User: The target is a bacterial MIP18 family-like domain-containing protein: MNQDHHEEPHQESHQESHESDSAVEIRPAGLQAEEGTLEDQIVKAIETCHDPEIPVNIYELGLIYQIKIEESSKVDIEMTLTSPACPVAGTLPVEVEQKVSAVGGVDECIVGVVWDPPWTKDRMTEGAKLQLGMF

The starting minibinder, 66 residues long, is: PPPFRYSEEDYERYQVYRQLAQALGLSDEEFEEVMEEVEEEVGGDYEKYDWREVKRKFKEYVRRRR

Backbone model:
Amino acid sequence: MNQDHHEEPHQESHQESHESDSAVEIRPAGLQAEEGTLEDQIVKAIETCHDPEIPVNIYELGLIYQIKIEESSKVDIEMTLTSPACPVAGTLPVEVEQKVSAVGGVDECIVGVVWDPPWTKDRMTEGAKLQLGMF
Amino acid sequence: PPPFRYSEEDYERYQVYRQLAQALGLSDEEFEEVMEEVEEEVGGDYEKYDWREVKRKFKEYVRRRR
Repeated sequence: MNQDHHEEPHQESHQESHESDSAVEIRPAGLQAEEGTLEDQIVKAIETCHDPEIPVNIYELGLIYQIKIEESSKVDIEMTLTSPACPVAGTLPVEVEQKVSAVGGVDECIVGVVWDPPWTKDRMTEGAKLQLGMF
Repeated sequence: PPPFRYSEEDYERYQVYRQLAQALGLSDEEFEEVMEEVEEEVGGDYEKYDWREVKRKFKEYVRRRR
């Protein structure tokens, strides 16, 4: 009977707290969570994934729009793709799912792809832009 | 009216779903069967079907054929 510790009113009177309770909008590289935290390990796993057309890891590319870490160690990631014409466009989310699911402390990772807003080069970190010679 | 009206973006998104299906172990023929069902449900407008639902349909297809 204590499943209703927050009263679970099915009305939408408190919807803003639901969207922000994940509170894990992980910024692109440069400023990271403390070393060794679950957030840090998830980001590091994502950084092992690379776009085949742009030689930068997908986290620094800004392909990760949202990371939600739930209390049951479930991770929900929303990401996009640099282009639908990319030859690994459909396999990259599966790779992310697999690598994040392998992180210690993650019970499950589900990745979804969104098409809106579309990715643009402005979403890359400053470090990624410098690496690619974009000034 | 023609049976399909693919914009360039719709065509590109369709190919992304093909790549996803391949990564999940579907043949091209199996992919096309699932996508025909998707198109009947949403009229070929993939913004009405989210990625997670299409992925789930692919995974269920693979599970059933075993």

Where do they meet?

Expert: The binder's first helix lies along target residues P84 to T91 and reaches W115. Its third helix sets W51 against the target's P93 and the strand around G112, while R52 and K55 pair with the target's acidic D76 and E97. These structures, and the effect of every mutation, are computed predictions rather than measurements.

User: True or false: R52L/K55F weakens predicted binding.

Expert: True, and severely. Both salt bridges become impossible, as does K55's hydrogen bond to the target's V111 backbone, and the binder cannot be placed reliably. Hydrophobic side chains probably suit this acidic patch poorly. The starting design remains the incumbent, the best so far, on which each new design is built.

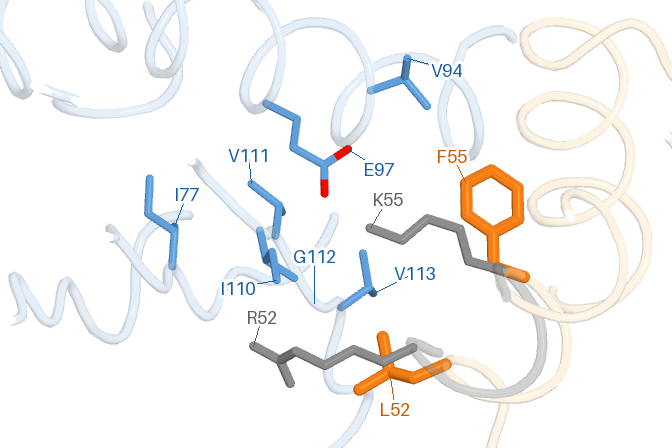
R52L/K55F is overlaid on the earlier pose near target E97, I110 and V111, with old side chains gray, new ones orange and target residues blue. Throughout, dashed lines are the polar contacts of just the one model drawn; the text counts only contacts that most of the models share.

User: Give a verdict on R13M/Q19V: tighter, looser or the same?

Expert: Far looser, as modelled, with no dependable pose. In the incumbent's first helix, R13 rests on target W115 and Q19 hydrogen-bonds to the target backbone at C86, A89 and G90. Valine's side chain cannot make those bonds, a plausible cause, though R13M may contribute.

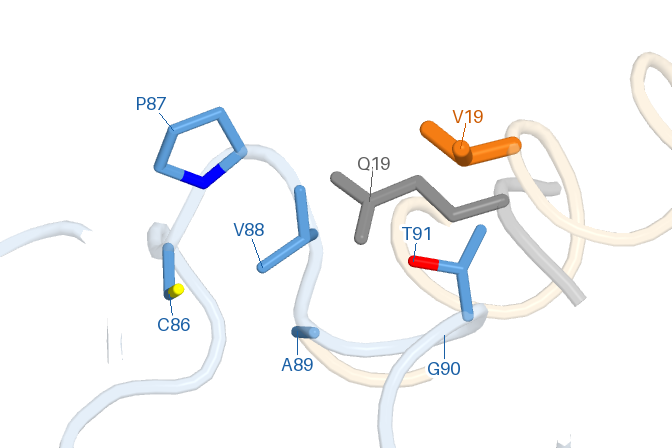
Q19V is overlaid on the earlier pose beside target C86, A89 and G90.

User: Is binding diminished with D10S?

Expert: No, predicted binding is greatly enhanced, and this design becomes the incumbent. Neither side chain at this first-helix position keeps contact with the target. Elsewhere, binder A23 gains target V94, while E12 eases off target P84 and W51 off target W115. These shifts do not explain so large a gain.

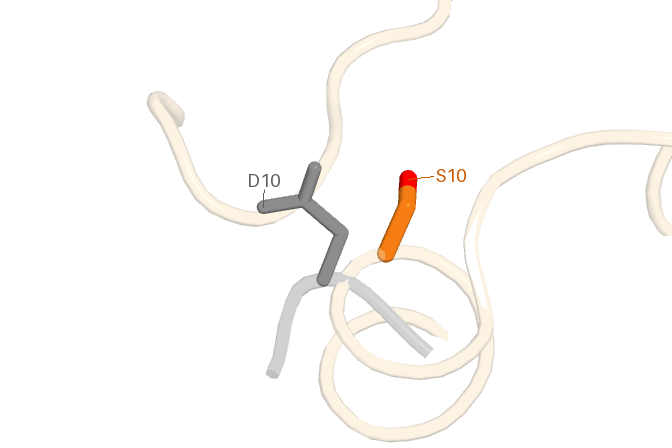
D10S is shown with no target residue near enough to draw.

User: True or false: E12G/K59R makes a weaker binder.

Expert: True, it is predicted to be much weaker, and its placement is uncertain. The incumbent's E12 only grazes target P84 and A85, while K59, in the third helix, forms a salt bridge with target E97. Arginine keeps that charge, so glycine destabilizing the first helix is a reasonable suspicion.

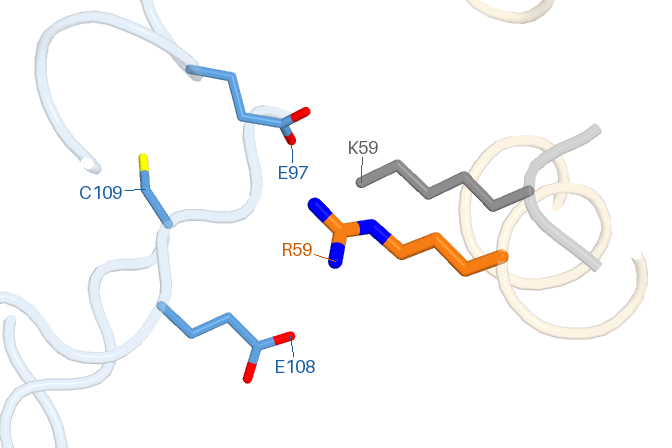
K59R appears with target E97, E108 and C109.

User: What is the verdict on Y49F/W51Y?

Expert: Looser, by prediction. Binder loop position 49 has no lasting target contact either way. At 51, tyrosine keeps target G112 and V113 but loses P93. The first helix's contacts also change: E12 meets target P84 and A85, and V16 trades target A89 for L81.

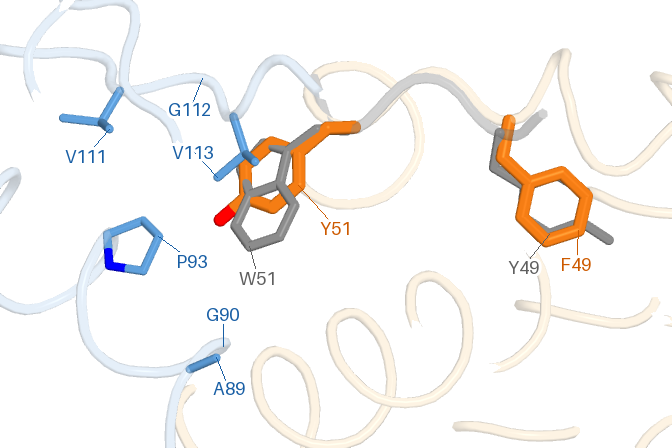
Y49F/W51Y is shown with target P93, G112 and V113.

User: Is binding diminished with W51Y alone?

Expert: Yes, computed binding is diminished even without Y49F. Contact with target P93 again disappears, although binder E12 gains target P84. Tryptophan's larger double ring apparently spans the target's helix and strand, whereas tyrosine covers only the strand.

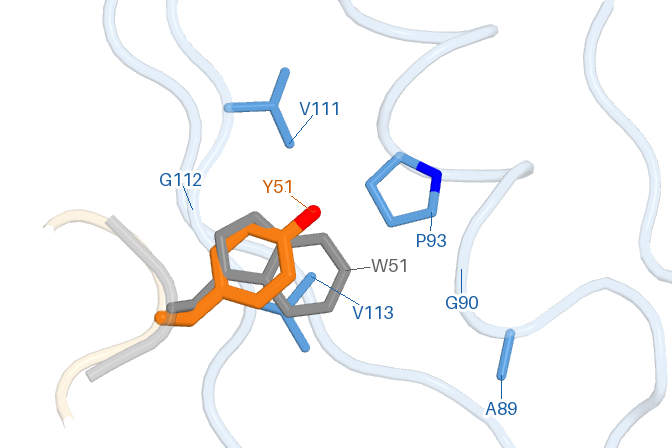
W51Y appears beside target P93, G112 and V113.

User: True or false: A23L weakens binding.

Expert: True, predicted binding falls sharply, leaving no trustworthy pose. The first helix's A23 fits against target T91 and V94. Its methyl group probably fills the available space, so leucine would crowd the two helices apart.

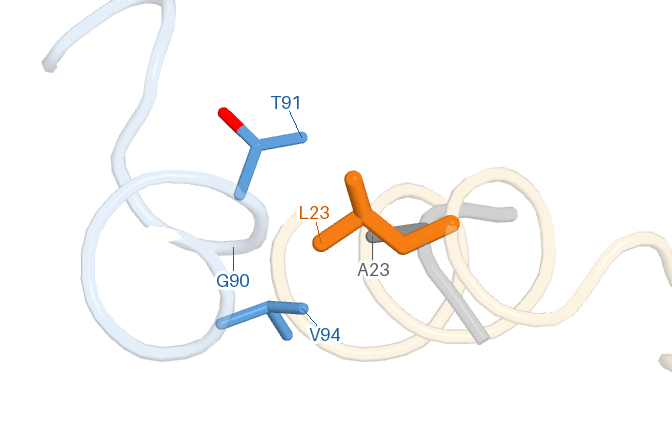
A23L is overlaid on the earlier pose near target G90, T91 and V94.

User: Tighter, looser or the same for L20D/K55T?

Expert: Much looser in the prediction, which finds no convincing arrangement. Binder L20 covers target G90, where aspartate would likely bury a charge. Threonine is short and neutral, ill suited to replacing K55's links to target E97 and V111. Either mutation could be responsible.

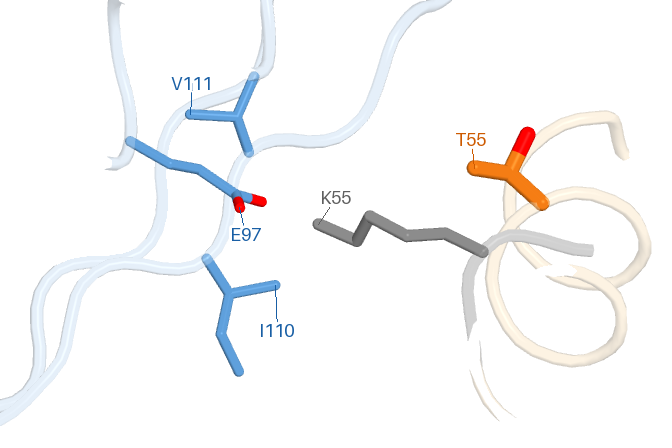
K55T is overlaid on the earlier pose beside target E97, I110 and V111.

User: Does Q19L diminish binding?

Expert: Yes, modelled binding drops steeply, and the pose becomes unreliable. The incumbent's Q19 hydrogen-bonds to the backbone of target A89 and G90. Leucine has similar bulk but no amide, so this single mutation suggests that the hydrogen bonds are what matter.

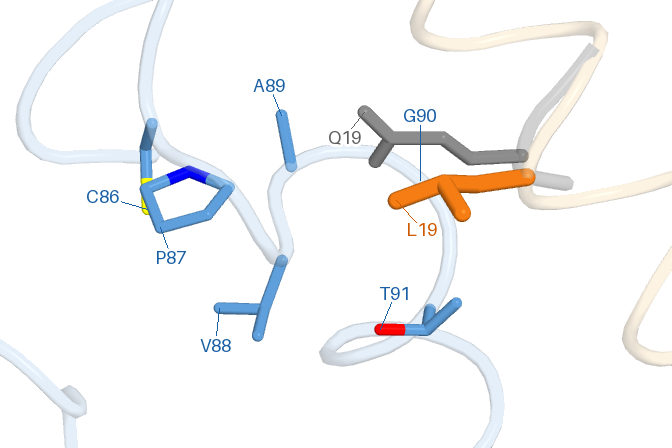
Q19L is overlaid on the earlier pose along target C86 to T91.

User: True or false: L24Y gives a weaker binder.

Expert: True, far weaker by prediction. L24, in the first helix, only brushes target V94, and tyrosine just skims V94 and E97. However, binder A23 loses V94 and K59 loses its salt bridge to E97. The bulkier ring seems to disrupt neighboring contacts while offering little itself.

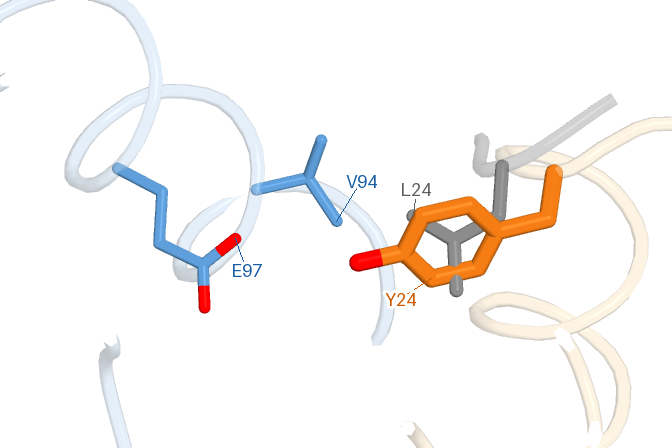
L24Y is shown with target V94 and E97.

User: Your verdict on S10N/K55M?

Expert: Far looser, as computed, with no settled placement. Binder S10 has no regular target partner, but K55 lies against target E97, pairs with its charge and hydrogen-bonds to the V111 backbone. Methionine mimics lysine's length without its charged tip, which may explain the loss, though position 10 can matter too.

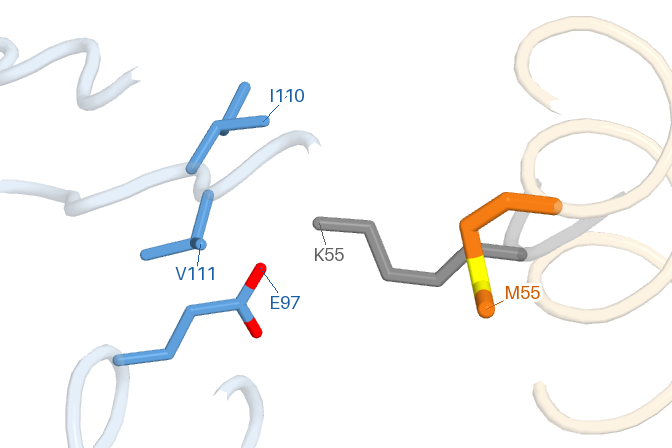
K55M is overlaid on the earlier pose near target E97, I110 and V111.

User: Is binding diminished in the G44Y/K59R design?

Expert: No, it is predicted to be enhanced, and both mutations join D10S in the incumbent. R59 preserves the salt bridge to target E97, while binder loop position 44 makes no sustained target contact before or after. Binder E12 and R13 both gain contact with target P84. Neither mutation can be credited alone, but R59 is evidently tolerated here.

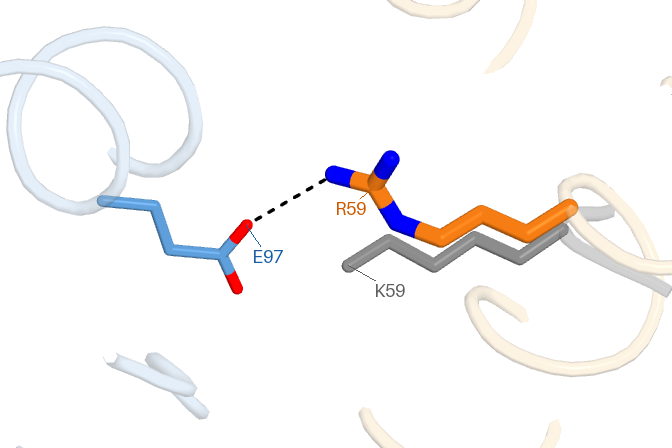
K59R appears with target E97.

User: True or false: V16Y/Q19H weakens binding.

Expert: True, expected binding is much weaker, with no clear pose. Binder V16 nestles against target P84 and A89, where tyrosine may be too large. Histidine can hydrogen-bond, but its ring may not reach the target backbone as Q19 does.

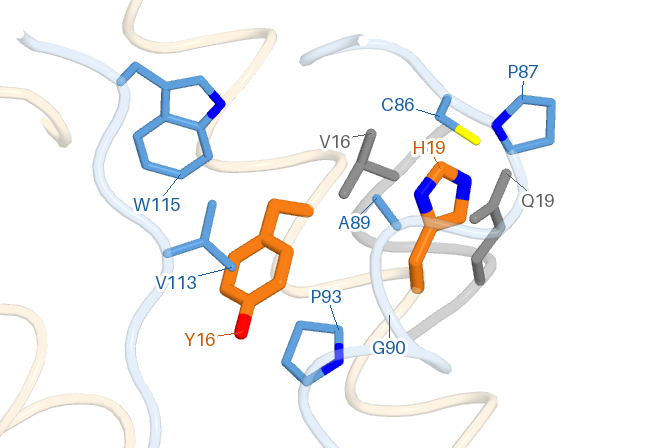
V16Y/Q19H is shown with target C86, A89, G90 and W115.

User: Tighter, looser or unchanged with R13W/E47W?

Expert: Far looser in the prediction, and the binding position is unresolved. The incumbent's R13 leans on target P84 and W115, and its loop residue E47 lightly touches W115. Two new tryptophans might overcrowd that corner, although their effects cannot be separated.

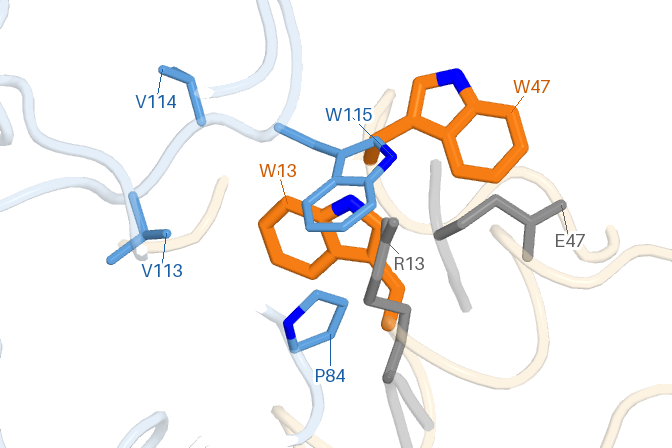
R13W/E47W appears near target P84 and W115.

User: Does R13Y/V62L diminish binding?

Expert: No, modelled binding is enhanced, and the incumbent takes both mutations. Y13 keeps arginine's contacts with target P84 and W115, plausibly because an aromatic ring sits well against proline and tryptophan. Third-helix position 62 has no persistent target contact either way, but could act indirectly. Binder E47 gains target W115 and R52 gains target I110, while L24 loses target V94.

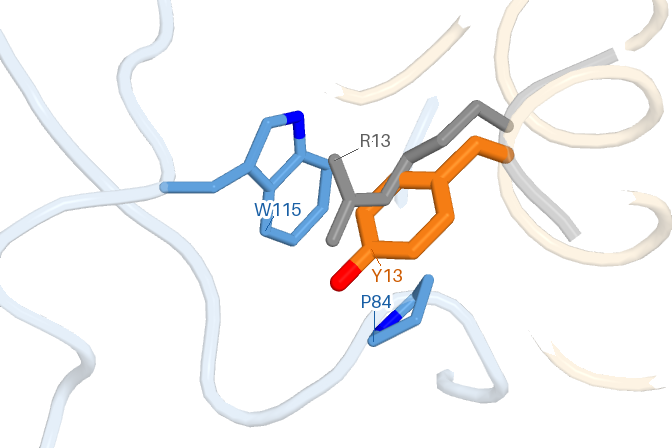
R13Y is shown with target P84 and W115.

User: True or false: Q19M/W51L makes a weaker binder.

Expert: True, predicted binding is far weaker, with no credible pose, so the incumbent stands. Methionine lacks the amide that bonds to target A89 and G90, and leucine probably cannot match tryptophan's reach across target P93, G112 and V113.

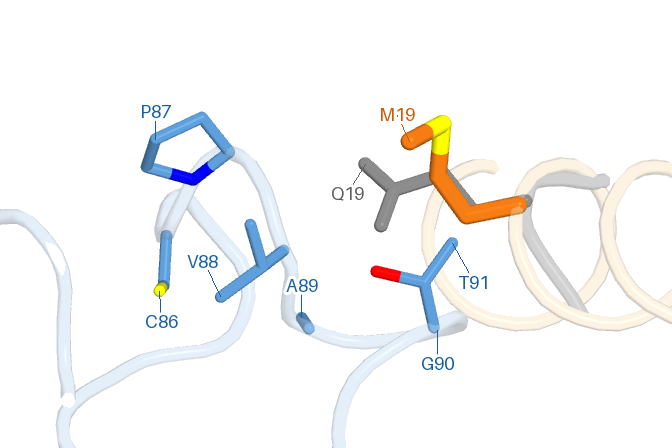
Q19M is overlaid on the earlier pose beside target A89, G90 and T91.

User: Which design is best overall?

Expert: The one carrying D10S/R13Y/G44Y/K59R/V62L, whose interface is confidently modelled and whose predicted binding is far better than the start's: PPPFRYSEESYEYYQVYRQLAQALGLSDEEFEEVMEEVEEEVGYDYEKYDWREVKRKFREYLRRRR

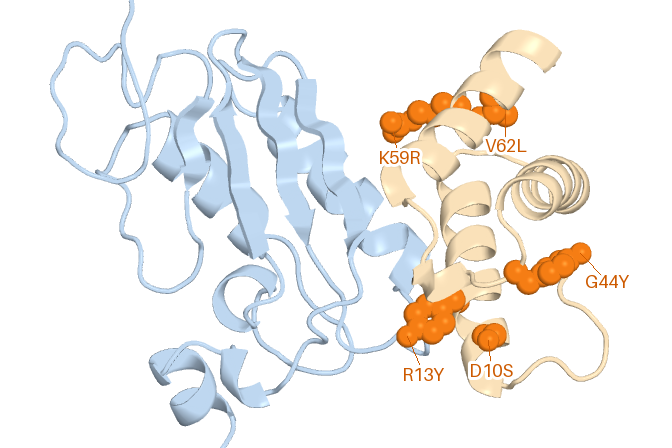
The whole final complex shows the target in pale blue and the binder in pale orange, with side chains changed from the start as orange spheres.

User: What does this target want from a binder?

Expert: The predictions favor a first helix with glutamine at 19 to hydrogen-bond to the target's A89 and G90 backbone, and a small alanine at 23 against target T91 and V94. Around them, binder Y13 and V16 cover target P84 and W115, and L20 covers G90. On the third helix, they favor tryptophan at 51, bridging target P93 and the strand, and positive side chains at 52, 55 and 59 facing target D76 and E97, though the evidence for those charges comes from paired mutations. Serine is preferred to aspartate at binder position 10, for reasons the contacts leave unclear.

They argue against extra bulk at binder positions 23 and 24, a hydrophobic residue at 19, a smaller one at 51 and, less directly, removing the charge at 55.